# Substitutions in a nanobody against ribosomal protein uS9

The target, small ribosomal subunit protein uS9 from Treponema pallidum: MKNLGIGTGRRKTAVARVCIRMGNGNVTVNRRDVGAYFPTAEQLRRVREPLFATANERRYDVIVNVYGGGLDGQAGACAHGIARALVRADASNQASLRAGGLLTRDSRMVERKKYGQRGARRRFQFSKR

The starting binder, a nanobody (VHH): DVQLVESGGGLVQPGGSLRLSCAYSGSKYSIDIVDWYRQAPGKERELVAGIARHRRTGADSTNYADSVKGRFTISRDSAKNTVYLQMNSLKPEDTAVYYCNAWEDPGDLDKEYWGQGTQVTVSS

The site lies on target strands carrying I6, R10, V15, R17, N65 and Y67, bordered by loop residues K12 and T13 and helix residues R84 and R88. Its arginines offer positive charge, while its tyrosine and aliphatic side chains offer surfaces to pack against.

All structures and outcomes here are computed, and none has been confirmed by experiment. Each design is made from, and compared with, the parent sequence, meaning the best design so far. Substitutions are always in the binder, which is numbered sequentially rather than by an antibody scheme.

## G50E/N101D

Q: Relative to the starting sequence, is G50E/N101D predicted to bind more tightly or more loosely?

A: Much more loosely, with no reliable bound structure. In the parent, G50 in CDR2 grazes target Y67, and N101 in CDR3 hydrogen-bonds to target R17. Acids might seem suited to a basic site, but charge alone is evidently insufficient. The two effects cannot be separated here.

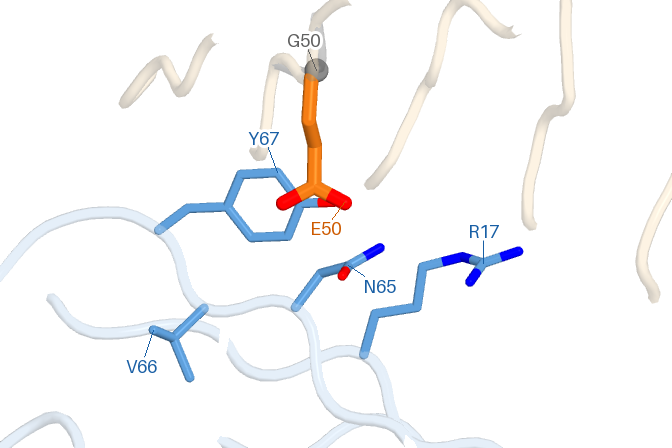
G50E laid onto the parent's pose near target R17, N65, V66 and Y67, with the old side chain gray, the new one orange and target residues blue. Only one of the repeated predictions is pictured each time, with dashes for its possible hydrogen bonds; some don't hold up in repeat predictions, and the text doesn't count them.

## W103D

Q: Suppose W103D were present. Would the nanobody be predicted to bind more poorly?

A: Yes, far more poorly. W103 in CDR3 lies against target I6, G7, R17 and C19, and the variant has no dependable pose. A small, charged aspartate probably cannot replace that broad ring surface, even beside an arginine.

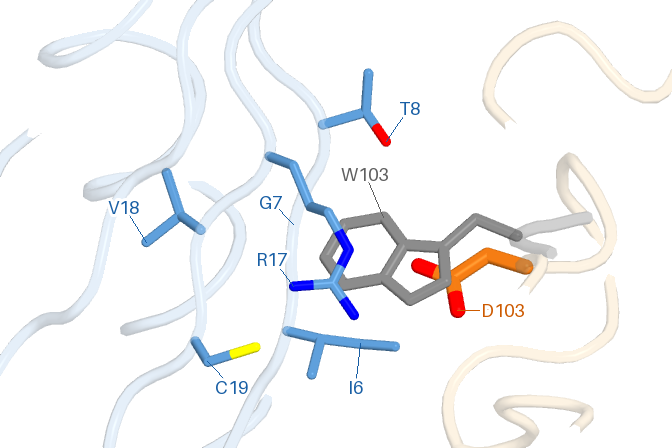
W103D laid onto the parent's pose, with target I6, G7, T8, R17, V18 and C19.

## D35E

Q: Is D35E a predicted improvement over the parent sequence?

A: Yes, an improvement. D35 in CDR1 forms a salt bridge with target R17 and a hydrogen bond to target Y67. Glutamate keeps both, packs against both residues and adds a hydrogen bond to target N65. Its extra methylene seems to supply useful reach, although binder A52 loses contact with target V15. D35E is carried forward.

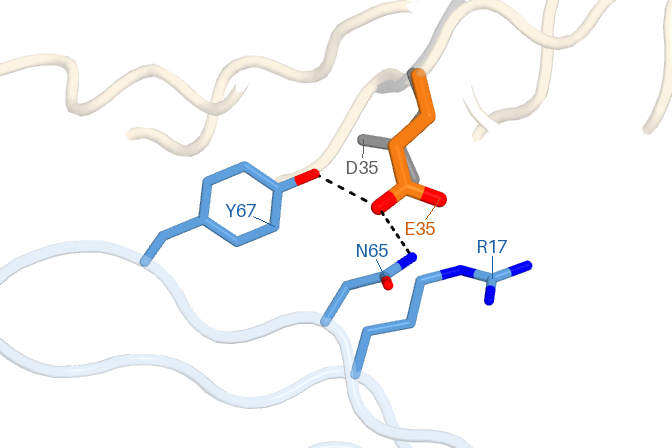
D35E with target R17, N65 and Y67.

## P106R/L109Y

Q: Is P106R/L109Y expected to increase affinity for the target?

A: Yes, an increase is expected. In CDR3, position 106 makes no lasting target contact as either residue, and Y109 rests on target R88 as leucine did. Hydrogen bonds from binder N63 to target N30 and from the binder D108 backbone to target R88 disappear. An aromatic ring can pair well with arginine, but the contacts do not explain the gain, and neither substitution can claim it alone. Both join the parent sequence.

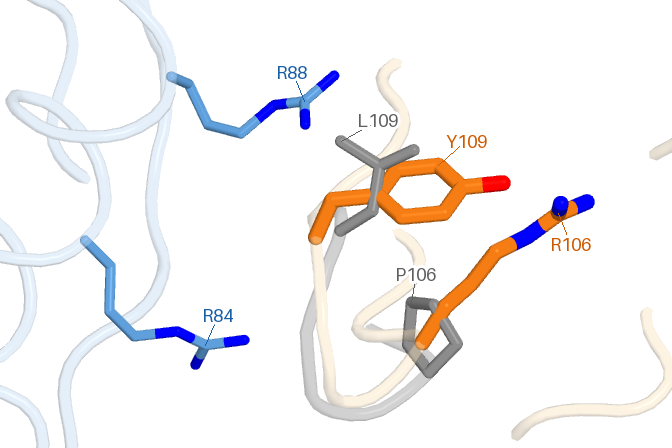
P106R/L109Y with target R84 and R88.

## E35R

Q: Does E35R retain, exceed or fall short of the parent's predicted binding?

A: It falls far short, yielding no credible complex. E35 pairs with target R17 and hydrogen-bonds to target N65 and Y67. Arginine would put a longer, positive side chain beside target R17, probably turning attraction into repulsion.

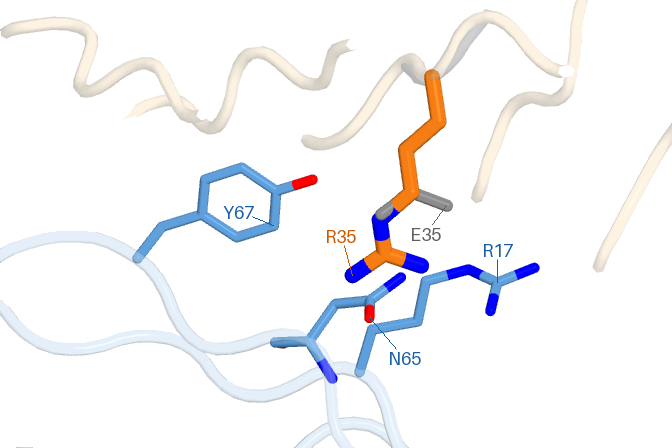
E35R laid onto the parent's pose, with target R17, N65 and Y67.

## E35D

Q: Is E35D modelled as a tighter or a looser binder than the parent sequence?

A: Looser. Aspartate keeps the salt bridge to target R17 and the hydrogen bond to target Y67, but gives up its packing on both and the bond to target N65. Binder I33, L47 and A52 pick up contacts, apparently without compensating. Side-chain length seems to matter as well as charge, so E35 stays.

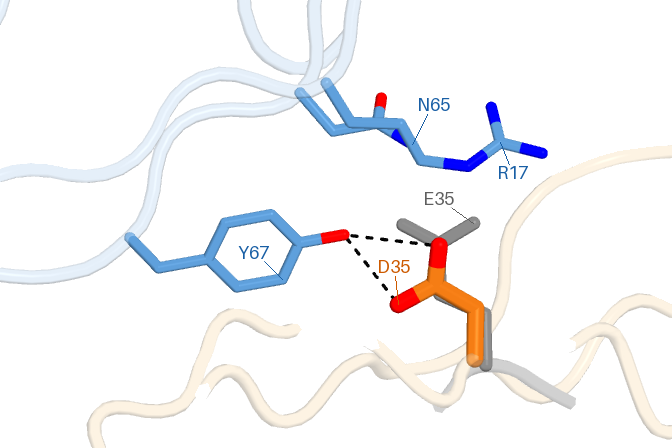
E35D with target R17, N65 and Y67.

## G50F

Q: Suppose G50F were present. Would predicted binding become poorer?

A: Yes, much poorer, and the binder finds no convincing placement. G50 only brushes target Y67, which might suggest a gap to fill. More likely, there is too little room for a phenyl ring.

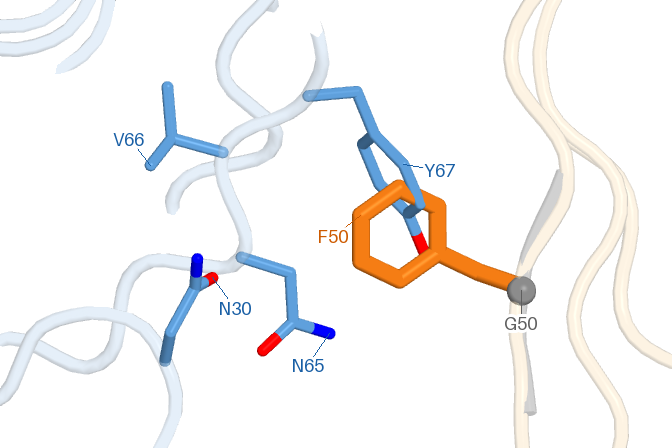
G50F laid onto the parent's pose, with target N30, N65, V66 and Y67.

## A52W

Q: Is A52W a computed improvement over the parent sequence?

A: No, it is a step backward. A52 in CDR2 touches target Y67, while tryptophan also reaches target T13, V15 and G68, and binder I33, S61 and N63 gain contacts. However, binder Y37 loses its hydrogen bond to target R17, binder H54 its bond to the target K12 backbone, and binder R55 its packing on target R10. The large ring seems to win contacts by displacing its neighbors.

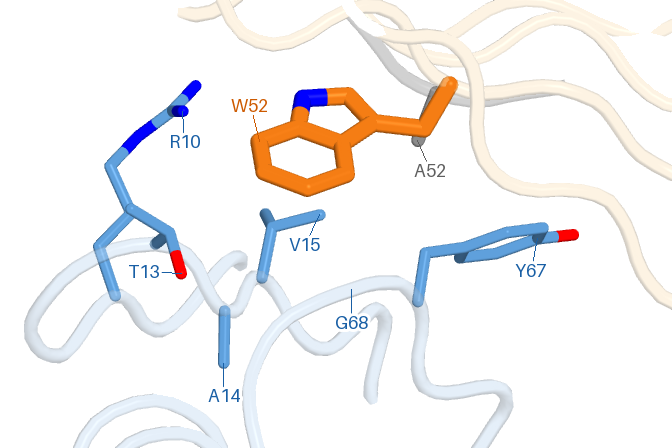
A52W with target R10, T13, A14, V15, Y67 and G68.

## G50A

Q: Is G50A expected to raise affinity?

A: No, a large decrease is expected, with no trustworthy pose. Alanine adds only a methyl group near target Y67. Either space is extremely tight, or the binder needs a backbone shape that glycine adopts more easily.

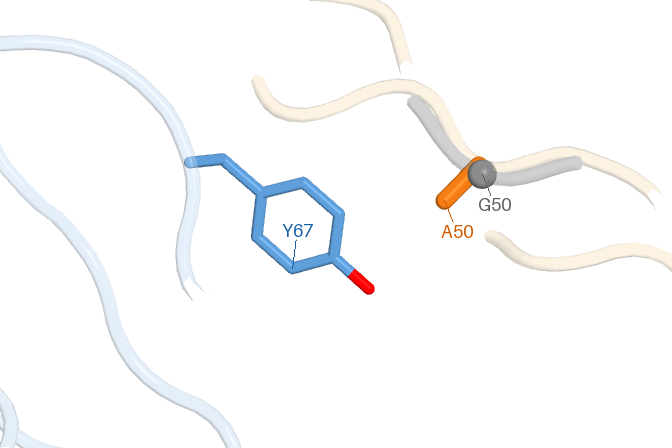
G50A with target Y67.

## K111F

Q: Does K111F retain, exceed or fall short of the parent's modelled binding?

A: It roughly retains it. Lysine and phenylalanine at this CDR3 position both just skim target I6, so their very different chemistry probably has little to act on. The parent keeps K111.

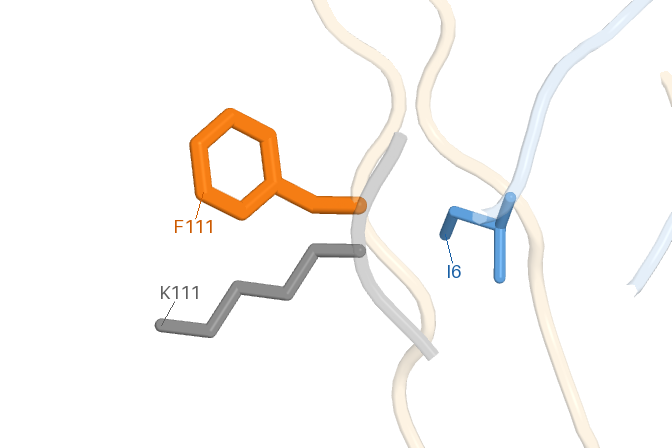
K111F with target I6.

## G50L

Q: Relative to the parent sequence, is G50L predicted to be tighter or looser?

A: Far looser, with no settled binding position. Leucine could in principle pack against target Y67, which glycine hardly reaches. Yet it fares like alanine and phenylalanine, suggesting that the obstacle is having a side chain at all.

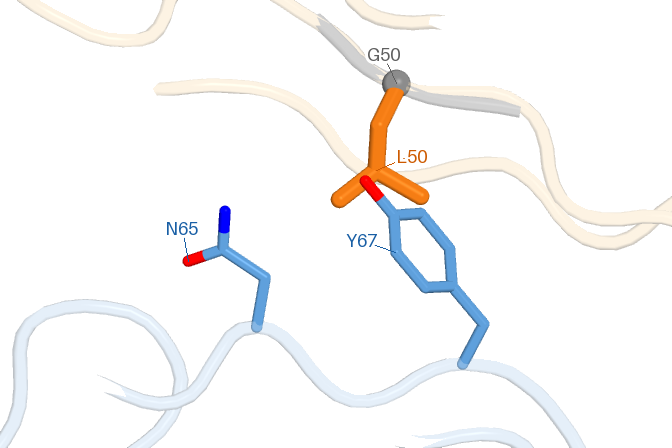
G50L laid onto the parent's pose, with target N65 and Y67.

## E35Y/H54L

Q: Suppose E35Y/H54L were present. Would the model show a poorer binder?

A: Yes, a much poorer one, without a well-defined complex. Tyrosine removes the charge that pairs with target R17. In CDR2, H54 touches target T13 and hydrogen-bonds to the target K12 backbone, a bond that a leucine side chain cannot make. Either loss could contribute.

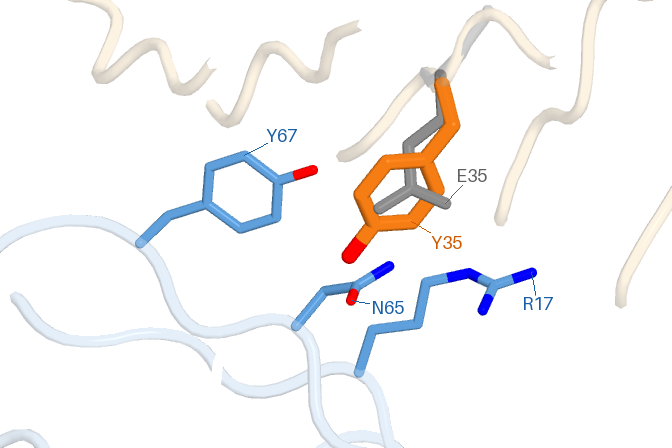
E35Y laid onto the parent's pose, with target R17, N65 and Y67.

## E35W/D105Q

Q: Is E35W/D105Q a predicted improvement?

A: No, it is a long step backward, and the pose becomes uncertain. E35 forms a salt bridge with target R17, and D105 in CDR3 does so with target R10 and R84. Neutralizing both acids while adding a bulky ring plausibly undoes the fit, though the blame cannot be divided.

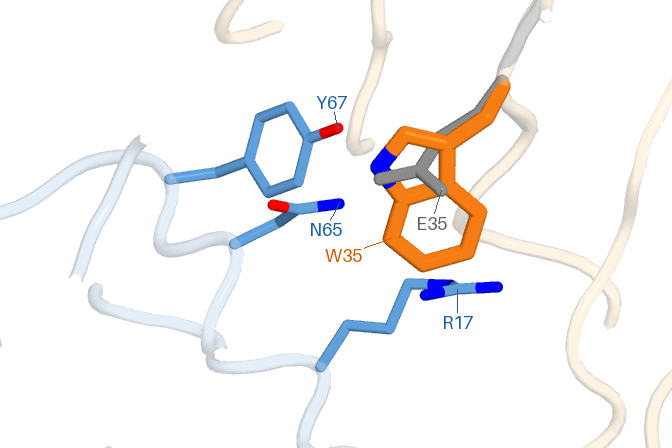
E35W laid onto the parent's pose, with target R17, N65 and Y67.

## D32Y/D110Y

Q: Is D32Y/D110Y expected to increase affinity?

A: No, a steep decrease is expected, and no reliable arrangement emerges. D32 in CDR1 pairs with target R10. D110 in CDR3 pairs with target R84, lies along target I6, G7 and T8, and hydrogen-bonds to the side chain and backbone of that threonine. Tyrosines probably cannot reproduce these compact, charged contacts, but neither substitution is tested alone.

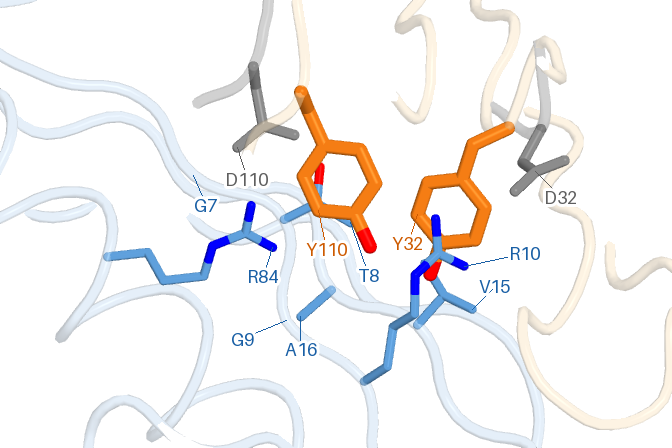
D32Y/D110Y laid onto the parent's pose, with target G7, T8, G9, R10, V15, A16 and R84.

## G50K

Q: Does G50K retain, exceed or fall short of the parent's computed binding?

A: It falls far short, again without a credible pose. Lysine brings length and positive charge to the spot where glycine grazes target Y67. Since uncharged replacements fare similarly, space or backbone shape is a likelier cause than charge.

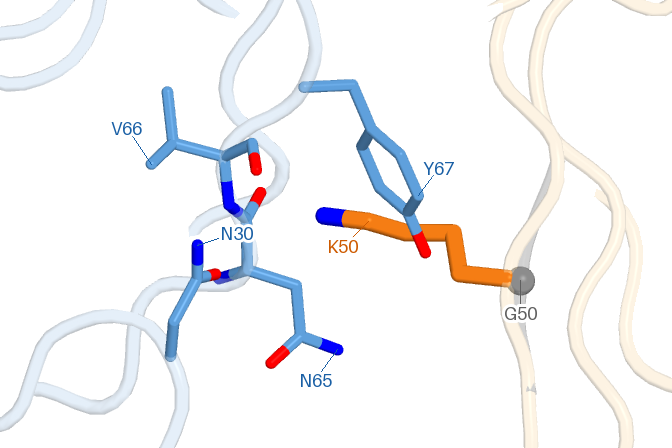
G50K laid onto the parent's pose, with target N30, N65, V66 and Y67.

## H54Q

Q: Is H54Q predicted to bind more tightly or more loosely than the parent sequence?

A: More tightly. Glutamine keeps histidine's contact with target T13 but drops the hydrogen bond to the target K12 backbone, and binder D105 loses its salt bridge with target R84. A flexible, polar amide may sit more comfortably beside this loop, but the contacts do not account for the gain. H54Q is carried forward.

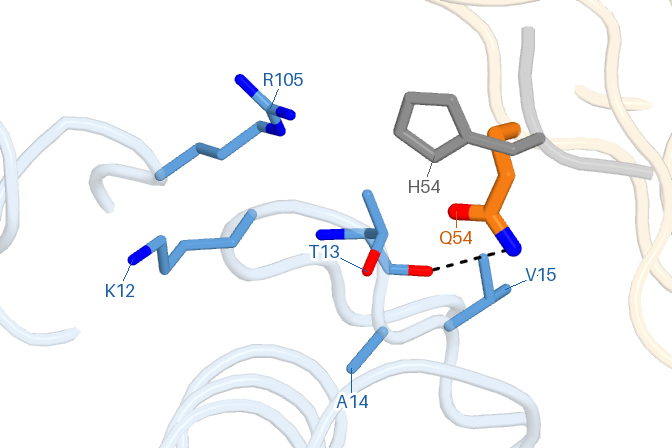
H54Q with target K12, T13, A14, V15 and R105.

## A52S

Q: Suppose A52S were present. Would predicted binding suffer?

A: Yes, greatly. In the current parent, A52 nestles against target V15 and Y67, whereas serine touches only the tyrosine. A hydroxyl may be costly in this nonpolar spot, though the lost contact alone hardly explains so large a drop. Taken with A52W, this suggests a need for something both small and nonpolar.

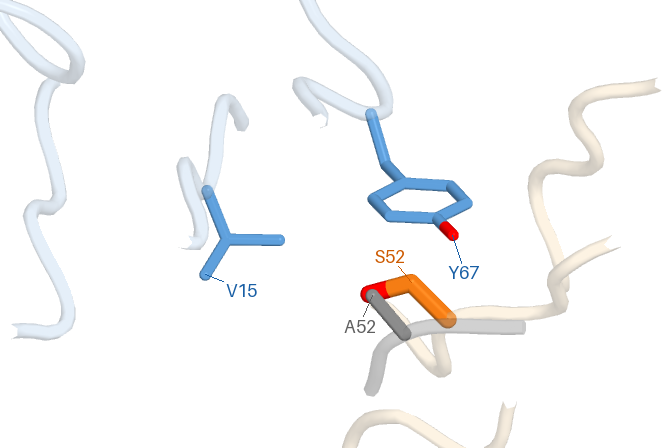
A52S with target V15 and Y67.

## Q54M

Q: Is Q54M a modelled improvement over the parent sequence?

A: No, it is a large step backward. Methionine leaves target T13 for target Y67. Binder I33 and S61 gain contacts, but binder N63 loses its hydrogen bond to the target V66 backbone, and binder W103 its contact with target V18. The nonpolar side chain may be drawn toward the ring, shifting the interface. Q54 stays.

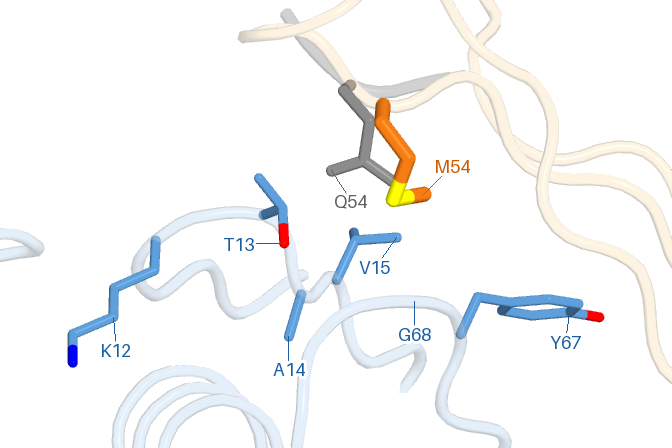
Q54M with target K12, T13, A14, V15, Y67 and G68.

## The resulting design

The best design is D35E/H54Q/P106R/L109Y, which has a confidently modelled interface and is predicted to bind far better than the starting sequence.

Its sequence: DVQLVESGGGLVQPGGSLRLSCAYSGSKYSIDIVEWYRQAPGKERELVAGIARQRRTGADSTNYADSVKGRFTISRDSAKNTVYLQMNSLKPEDTAVYYCNAWEDRGDYDKEYWGQGTQVTVSS

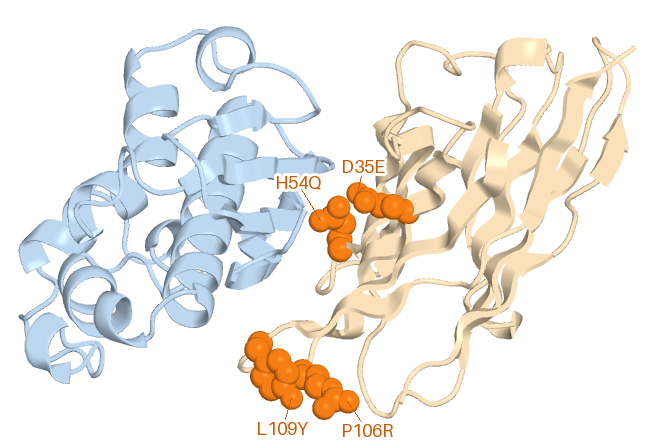
The whole final complex, with the target pale blue, the binder pale orange and the side chains that differ from the start as orange spheres.

## What this target wants from a binder

The predictions favor an interface built around target R17 and Y67. Glutamate suits binder position 35, where it reaches both of these and target N65. Binder Y37, N101 and E112 add polar contacts to target R17, and W103 lays a broad aromatic surface across the neighboring strands.

Acids at binder positions 32 and 110, facing target R10 and T8 respectively, look worth keeping, although they are only tested together. Likewise, binder R106 and Y109 are favored as a pair, with only the tyrosine steadily touching the target, at R88.

In CDR2, the predictions favor glycine at 50, alanine at 52 against target V15 and Y67, and glutamine at 54 beside target T13. They argue against every side chain tried at 50, bulk or a hydroxyl at 52, methionine at 54, a shorter acid or a positive charge at 35, and aspartate at 103. Adding contacts or negative charge is not enough, since each side chain also has to fit its place.